# Antibody Recognition of the ZMYND11 Winged Helix Domain

The target was the SAMD1-like winged helix domain of mouse zinc finger MYND domain-containing protein 11 (ZMYND11).

Target sequence: KRRQADTKAIQHLWAAIEIIRNQKQIANIDRITKYMSRVHGMHPKETTRQLSLAVKDGLIVETLTVGCKGSKAGIEQ

Starting antibody Fv, with heavy (HC) and light (LC) chains each numbered sequentially: VH: QVQLVQSGAEVKKPGSSVKVSCKASGGFASRDYINWVRQAPGQGLEWMGGIFLLYDDANYAQKFQGRVTITADKSTSTAYMELSSLRSEDTAVYYCARGNFTFNRGPYVLDVWGQGTTVTVSS VL: QSVLTQPPSASGTPGQRVTISCSGSSSNIGVLSVNWYQQLPGTAPKLLIYDNNKRPSGVPDRFSGSKSGTSASLAISGLQSEDEADYYCAAYDYSLEELVFGGGIKLTVL

This is the structural model for those sequences.
């Protein structure tokens, strides 16, 4: 349980990535943490922790070139 | 091929509870998100909540918070929605519907729906 | 009271092109994908369009989706009698943290 992301946090991260991508921007760590802080009041450290856990569980795919870059940072296996 | 098969129709009195089941005939995938959506007679669709199977964690629409409990039993591939303190306005068809966190769709693209369960609340 | 707004009904004749509208806000359709569901009389809804304009397998290409600003549209070309159904738009709303639906639009084929 402690080693898994929070389901609400994952849903917020999914929405963040989709919103950033729909604005034709790369969904990198900086943009994701700014969104989570502005919209959900989540501290950047906690966002990074939740994102890391979501990537570990295969819920969010991190591209090799730029972290959670672009359309491929979404939910992929 | 996945089918969602729901339990049969129910007639309930005000103040009671109802628990609707939703069995995945082809089984659940771990990243499935099972949603519950209801439709009152002649009305539109209304999302109630859902459960993310990987984390066994449910989320609810604000309107139903405190009255709805959504659970799942992975061993029988069955999800459940329980609505308490029933009122006549809870008369509706209750659907389960599958989303998931894979293939760039997210949990709210509902690609498989159960047949629906009619719940009638009458005094 | 639906979060997304749709007119209550629309009509067309066989072969015609009809457009079904859906109006949302900057917290849903304006920034997130729109999905469409078709509900034939007496049946469960069926996914018709996802991710604004993508069709699942088995959905004819005469169904198409688009969005502009905070509004979305479903277009049906070559209208057929079997297209007579209720149509719902849906999107996630990041402010409400809920999946939201339009009120539904009854399409009649005359």
């Amino acid at each position: 349980k402690r080693r898994q992301a929070d389901t609400k946090a994952i849903q917020h991260l999914w929405a963040a990535i989709e919103i950033i991508r729909n604005q034709k921007q790369i969904a990198n760590i900086d943009r994701i943490t700014k969104y989570m802080s502005r919209v959900h009041g989540m501290h950047p450290k906690e966002t990074t922790r939740q994102l890391s856990l979501a990537v570990k569980d295969g819920l969010i795919v991190e591209t090799l070139t730029v972290g959670c870059k672009g359309s491929k940072a979404g939910i992929e296996q | 091929q996945v089918q969602l098969v729901q339990s049969g129709a129910e007639v309930k009195k005000p103040g009671s509870s109802v628990k609707v089941s939703c069995k995945a005939s082809g089984g659940f995938a771990s990243r499935d998100y099972i949603n519950w959506v209801r439709q009152a007679p002649g009305q539109g669709l209304e999302w109630m909540g859902g459960i993310f199977l990987l984390y066994d964690d449910a989320n609810y629409a604000q309107k139903f918070q405190g009255r709805v409990t959504i659970t799942a039993d992975k061993s029988t591939s069955t999800a459940y929605m329980e609505l308490s303190s029933l009122r006549s306005e809870d008369t509706a068809v209750y659907y389960c519907a599958r989303g998931n966190f894979t293939f760039n769709r997210g949990p709210y693209v509902l690609d498989v729906w159960g047949q629906g369960t009619t719940v009638t609340v009458s005094s | 009271q639906s979060v997304l707004t749709q007119p209550p009904s629309a009509s067309g004749t066989p072969g015609q092109r009809v457009t079904i509208s859906c109006s949302g806000s900057s917290s849903n359709i304006g920034v997130l994908s729109v999905n469409w569901y078709q509900q034939l009389p007496g049946t469960a809804p069926k996914l018709l369009i996802y991710d604004n304009n993508k069709r699942p397998s088995g959905v004819p290409d005469r169904f198409s989706g688009s969005k502009s600003g905070t509004s979305a549209s479903l277009a049906i070309s070559g209208l057929q009698s079997e297209d007579e159904a209720d149509y719902y738009c849906a999107a996630y709303d990041y402010s409400l943290e809920e999946l939201v639906f339009g009120g539904g639009i009854k399409l009649t084929v005359l």

Every structure and binding outcome described here came from computational prediction rather than measurement.

## The HC loops at target T7 and I10

The first candidate carried HC Y55W in CDR-H2. The tyrosine lay against target Q4, A5, T7, I10, D57 and L59, hydrogen bonding to D57 and the backbone of A5. The change was expected to reduce affinity relative to the starting design. Tryptophan kept the bond to target D57 but lost the one to A5, suggesting that the larger ring could not satisfy both partners.

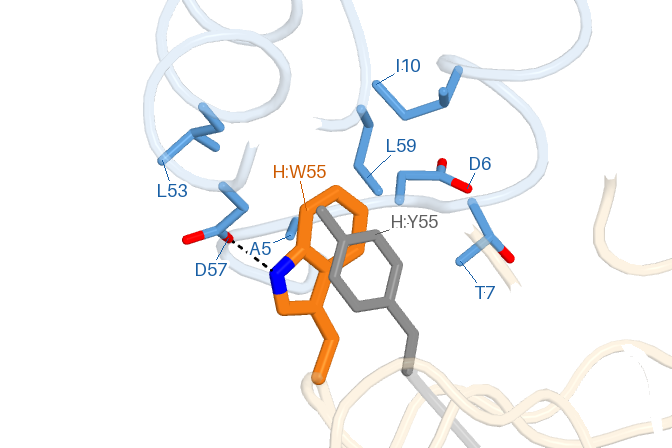
HC Y55W, with the old side chain in gray, the new one in orange and target residues, including A5, I10 and D57, in blue. Here and below, any dashes link polar atoms that lie close in one sampled model; the discussion ignores those that don't recur across predictions.

HC P107M replaced a CDR-H3 proline that had no consistent contact with the target. It was predicted to be tolerated, without benefit, and the starting design remained the running best. Methionine reached target T7, Q11 and W14, but HC Y55 and F101 both lost touch with target I10, so the gains and losses may have cancelled.

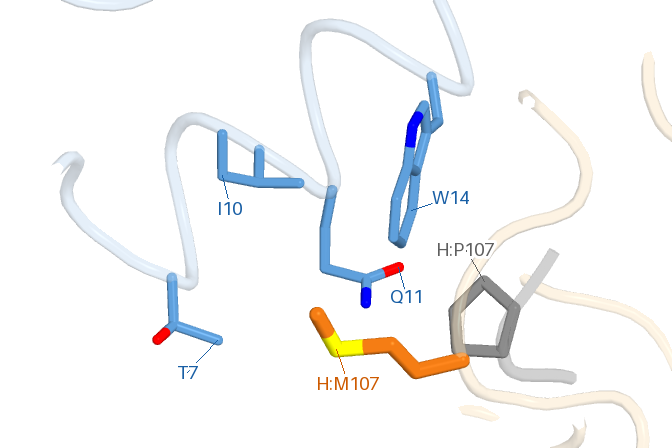
HC P107M with target T7, I10, Q11 and W14.

## CDR-L3 and the target helices

LC Y94F removed the hydroxyl from a ring that rested on target I19 and V39. This was predicted to be damaging and was not kept. Phenylalanine sat against target V39 and H40 instead, while LC Y92 lost its contacts with target W14 and A15. The repositioned ring may have unsettled the rest of the loop.

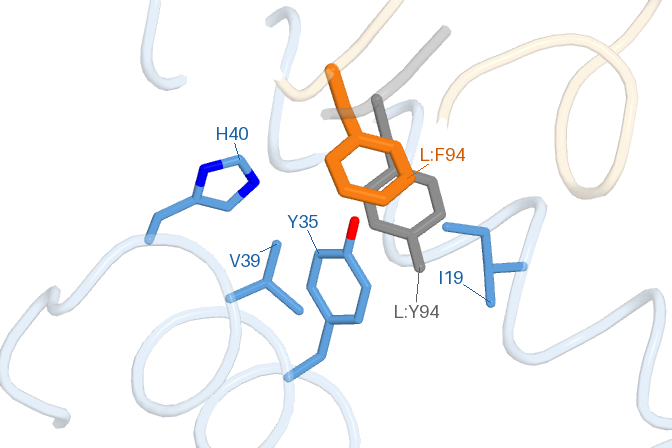
LC Y94F with target I19, Y35, V39 and H40.

Further along that loop, LC E97N shortened and neutralized a glutamate lying against target H12. The change was predicted to be damaging, though with some doubt, and was dropped. Asparagine still touched H12, but LC L32 parted from target I19, and LC Y92 from target W14 and A15. Glutamate's reach or charge possibly helped seat the LC near target K8 and H12.

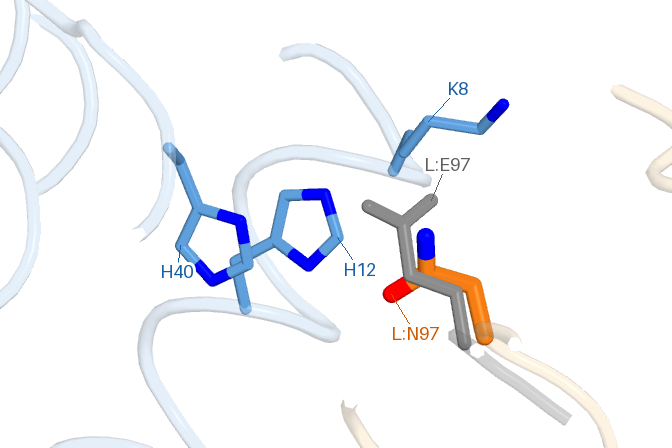
LC E97N with target K8, H12 and H40.

## The surface around target Q11, W14 and L59

HC Y108F removed the hydroxyl from a CDR-H3 tyrosine that hydrogen bonded to target Q11. This candidate was expected to enhance affinity greatly and became the running best. Phenylalanine settled against target W14, and new packing appeared between HC Y33 and target Q11, HC R31 and target G58, and HC L54 and target D57. A buried hydroxyl must repay the cost of shedding water, and a nonpolar ring probably suited this surface better.

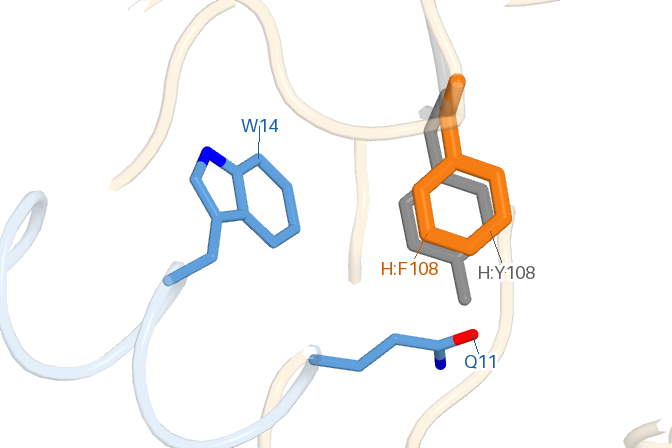
HC Y108F with target Q11 and W14.

The next candidate combined HC R31N + HC Y33F + HC G106N + LC Y92L. The arginine had bonded to the backbone of target D57 and touched G58 and L59. HC Y33 had bonded to target Q11, the glycine had grazed target W14, and LC Y92 had covered target W14 and A15. The set was predicted to be severely damaging and was discarded. No reliable binding geometry emerged, so contacts could not explain the loss, nor could any one change be blamed.

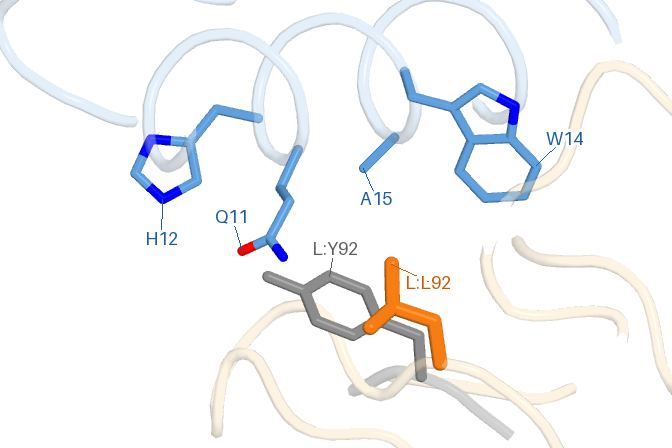
LC Y92L with target Q11, H12, W14 and A15.

HC T102L enlarged a CDR-H3 threonine that only brushed target L59. Predicted affinity stayed about level, and the running best stood. Leucine made fuller contact with L59, but HC Y33 lost its hold on target Q11. The added hydrophobic contact seemed to come at a price elsewhere.

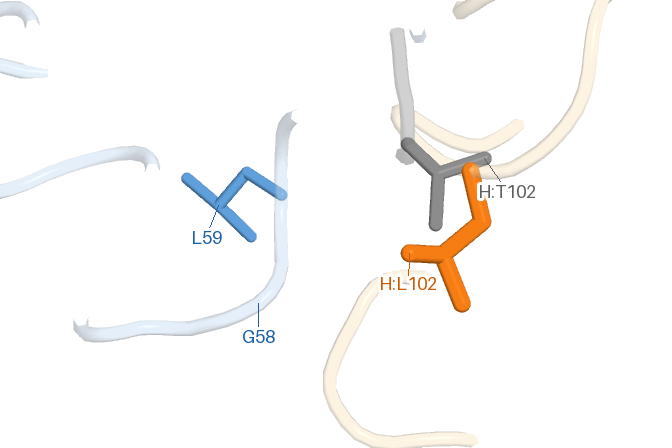
HC T102L with target G58 and L59.

HC D57R + HC T102V + HC N104Q + HC F108H altered two loops together. The aspartate had bonded to target T7 near the like charge of target D6, and the threonine had skimmed target L59. The asparagine had touched target Q77, and the phenylalanine target W14. The combination was expected to reduce affinity sharply and was not retained.

This was despite a salt bridge from arginine to target D6 and new bonds from glutamine to target E18 and the G70 backbone. Valine scarcely reached target W14, while histidine traded W14 packing for a bond to target Q11, resembling the earlier tyrosine. Renewed polarity at HC 108 was a plausible cause, although it was not isolated here.

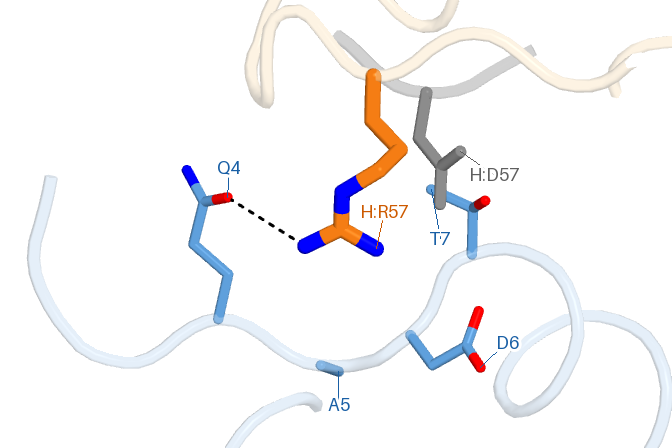
HC D57R with target Q4, A5, D6 and T7.

## CDR-H2 and the flanking loops

HC F52L put a smaller hydrophobic side chain where phenylalanine had contacted target T7 and L59. The change was predicted to be slightly advantageous and joined HC Y108F in the running best. Leucine kept both contacts, while HC Y55 regained target I10 and its bond to the A5 backbone, and HC F101 reached target L59. Although HC Y33 let go of target Q11, the reduced bulk may have let neighboring rings fit more closely.

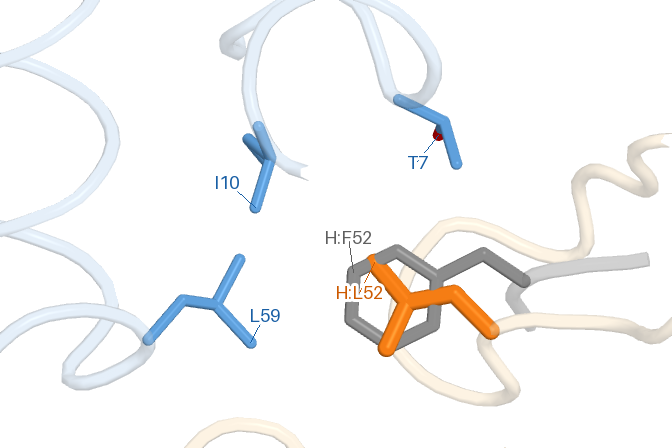
HC F52L with target T7, I10 and L59.

HC Y55T removed the ring that now spanned target Q4, A5, I10, D57 and L59 and bonded to A5 and D57. It was expected to reduce affinity slightly, so tyrosine stayed. Threonine offered only a hydrogen bond to target T7. That bond, with a new one from the HC L54 backbone to target Q4, perhaps made up for part of the lost packing.

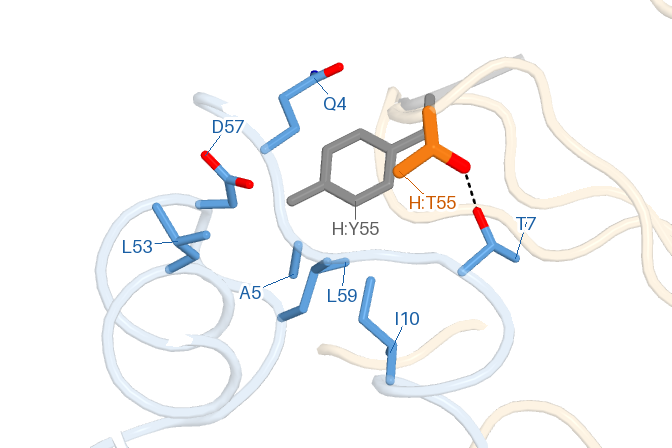
HC Y55T with target A5, T7, I10, D57 and L59.

Another candidate carried HC R31K + HC D57S + HC F108Y + LC Y94T. The arginine had lain against target G58 and L59, bonding to the G58 backbone, and the aspartate had bonded to target T7. The phenylalanine had touched target Q11 and W14, and the tyrosine target I19 and V39. The predictions suggested that the set was probably damaging, and it was left behind.

Lysine kept the packing without the backbone bond, serine preserved the bond to target T7, and threonine hardly met target I19. HC Y108 again bonded to target Q11, while HC N59 ceased to. The restored hydroxyl was a reasonable suspect, given its earlier effect alone.

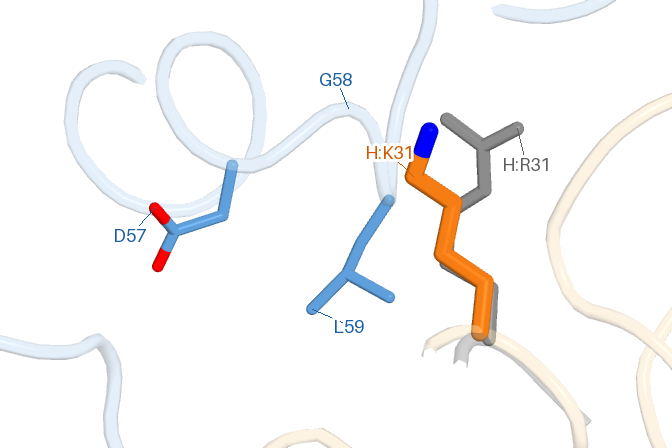
HC R31K with target D57, G58 and L59.

## CDR-L1 at target A15, E18 and I19

HC D57S + HC N100Q + LC L32M + LC Y94T repeated two of those changes with different companions. The aspartate had bonded to target T7 close to D6, and the asparagine had lacked a stable partner. The leucine had touched target I19, and the tyrosine target I19 and V39. This candidate was expected to enhance affinity slightly, and all four changes entered the running best.

Methionine extended across target A15, E18 and I19, while LC S33 engaged target E18 and LC K67 bonded to target N22. Serine held target T7 without placing a negative charge beside D6. Glutamine found no lasting contact, and threonine only grazed target I19 and Y35. Broader packing and relief of repulsion could both have contributed, but their effects were not separated.

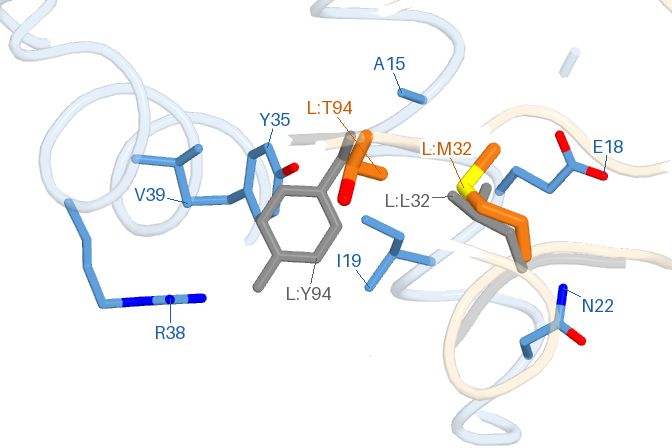
LC L32M + LC Y94T with target A15, E18, I19, Y35 and V39.

HC R31N + HC Y55K + HC T102L + LC M32H came next. The arginine had bonded to the backbone of target D57 and G58, and the tyrosine had bridged target A5 and D57. The threonine had brushed target Q77, and the methionine had covered target A15, E18 and I19. Together the changes were predicted to be damaging, and none was kept.

Lysine formed a salt bridge with target D57 and histidine bonded to target E18, but asparagine made only faint contact and leucine remained peripheral. The new polar pairs apparently failed to replace the aromatic packing and arginine's backbone bonds.

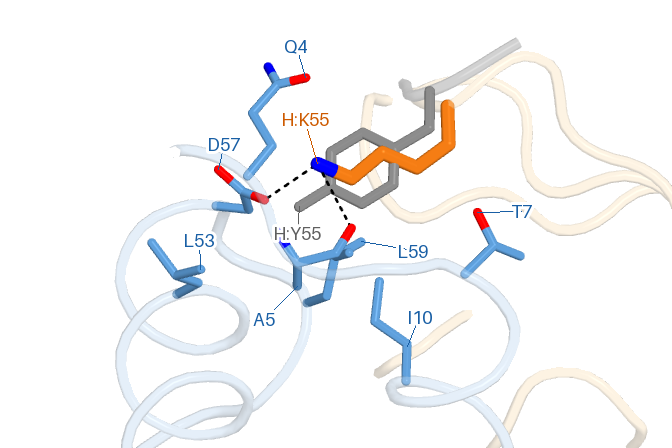
HC Y55K with target A5, I10, D57 and L59.

In HC S57D + HC T102L + LC M32L + LC E97P, the serine had bonded to target T7, the threonine had skimmed target Q77, and the methionine had lain across target A15, E18 and I19. The glutamate had formed a salt bridge with target K8 and bonded to target H12 and, through its own backbone, to target Q11. The candidate was expected to reduce affinity and was set aside.

Proline, which has neither a charge nor a backbone amide hydrogen, retained only packing against target H12. Aspartate restored the like charge near target D6, whereas LC L32 kept methionine's partners and HC L102 made little contact. The proline and aspartate therefore seemed the likelier causes.

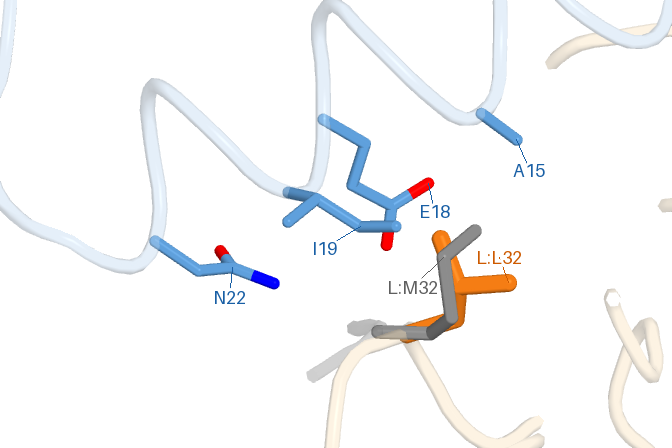
LC M32L with target A15, E18, I19 and N22.

## CDR-H3 between target L59 and Q77

HC F103Q placed an amide where a ring had rested on target E76 and Q77. It was predicted to be tolerated but brought no gain, leaving the running best unchanged. Glutamine touched target V61 and Q77 and bonded to E62 and, through its backbone, Q77. This fairly polar edge appeared to accept either packing or hydrogen bonding.

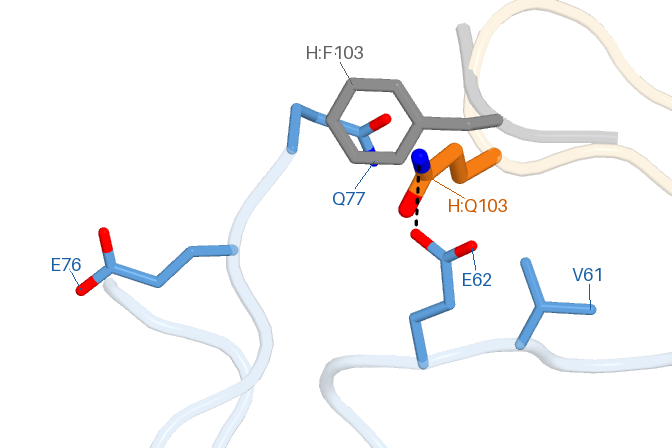
HC F103Q with target V61, E62, E76 and Q77.

HC F101V shrank a side chain that contacted target I10 and L59. Affinity was expected to remain much the same, and phenylalanine was retained. Valine touched target W14 and L59, and HC F103 reached target I17 and I60, while HC F108 and LC Y92 lost contact with target Q11. The packing seemed to have been redistributed without net benefit.

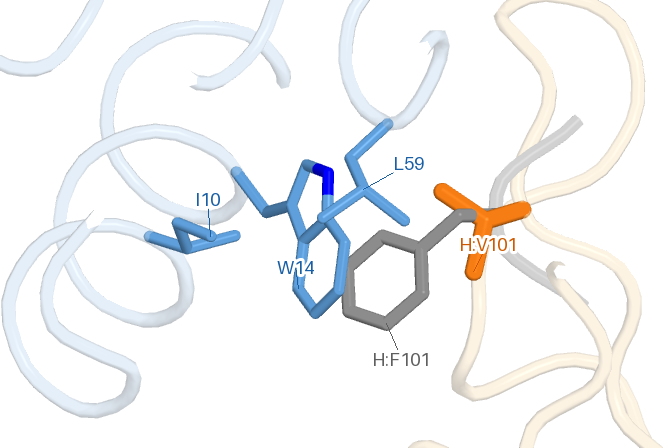
HC F101V with target I10, W14 and L59.

HC T102D introduced a negative charge where threonine just reached target Q77. The change was predicted to be neutral and was not adopted. Aspartate only brushed target G58 and V61, and HC N104 gained a backbone bond with target Q77. As with leucine earlier, this side chain probably contributed little overall.

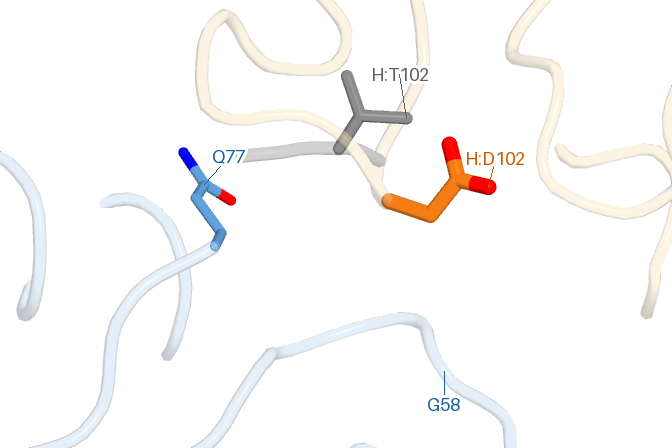
HC T102D with target G58 and Q77.

## The interface as a whole

The best design overall carried HC F52L + HC D57S + HC N100Q + HC Y108F + LC L32M + LC Y94T. Together these changes were expected to enhance affinity greatly over the starting design, and the interface was modelled with confidence.

Its sequence: VH: QVQLVQSGAEVKKPGSSVKVSCKASGGFASRDYINWVRQAPGQGLEWMGGILLLYDSANYAQKFQGRVTITADKSTSTAYMELSSLRSEDTAVYYCARGQFTFNRGPFVLDVWGQGTTVTVSS VL: QSVLTQPPSASGTPGQRVTISCSGSSSNIGVMSVNWYQQLPGTAPKLLIYDNNKRPSGVPDRFSGSKSGTSASLAISGLQSEDEADYYCAAYDTSLEELVFGGGIKLTVL

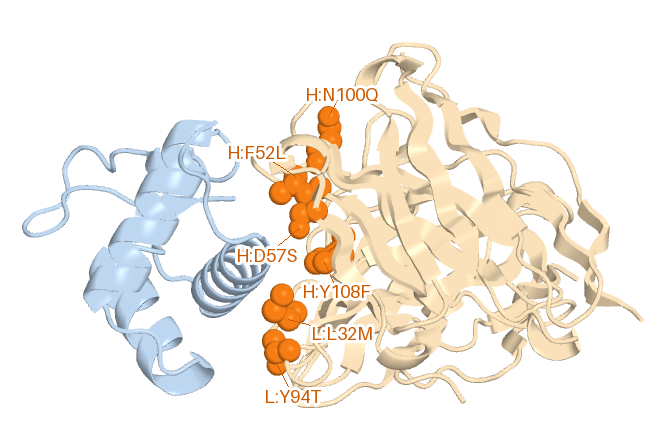
The whole final complex, with the target in pale blue, the binder in pale orange and side chains that differ from the start as orange spheres.

The predictions most clearly favored a nonpolar aromatic ring at HC 108, beside target Q11 and W14. Around target T7, I10, D57 and L59, they preferred tyrosine at HC 55, which combined packing with hydrogen bonds, and leaned slightly toward leucine over phenylalanine at HC 52. Glutamate at LC 97, facing target K8 and H12, was probably preferred too. With support only from combined changes, they favored arginine at HC 31 against the target backbone, a small neutral hydrogen bonding residue at HC 57, and a flexible hydrophobic one at LC 32. HC 101, 102, 103 and 107 tolerated the single changes tried.

The predictions argued against a polar ring at HC 108, tryptophan or loss of the ring at HC 55, and phenylalanine at LC 94, and more tentatively against a negative charge near target D6. Added hydrogen bonds and salt bridges did not reliably raise predicted affinity, particularly when existing packing was lost along the way.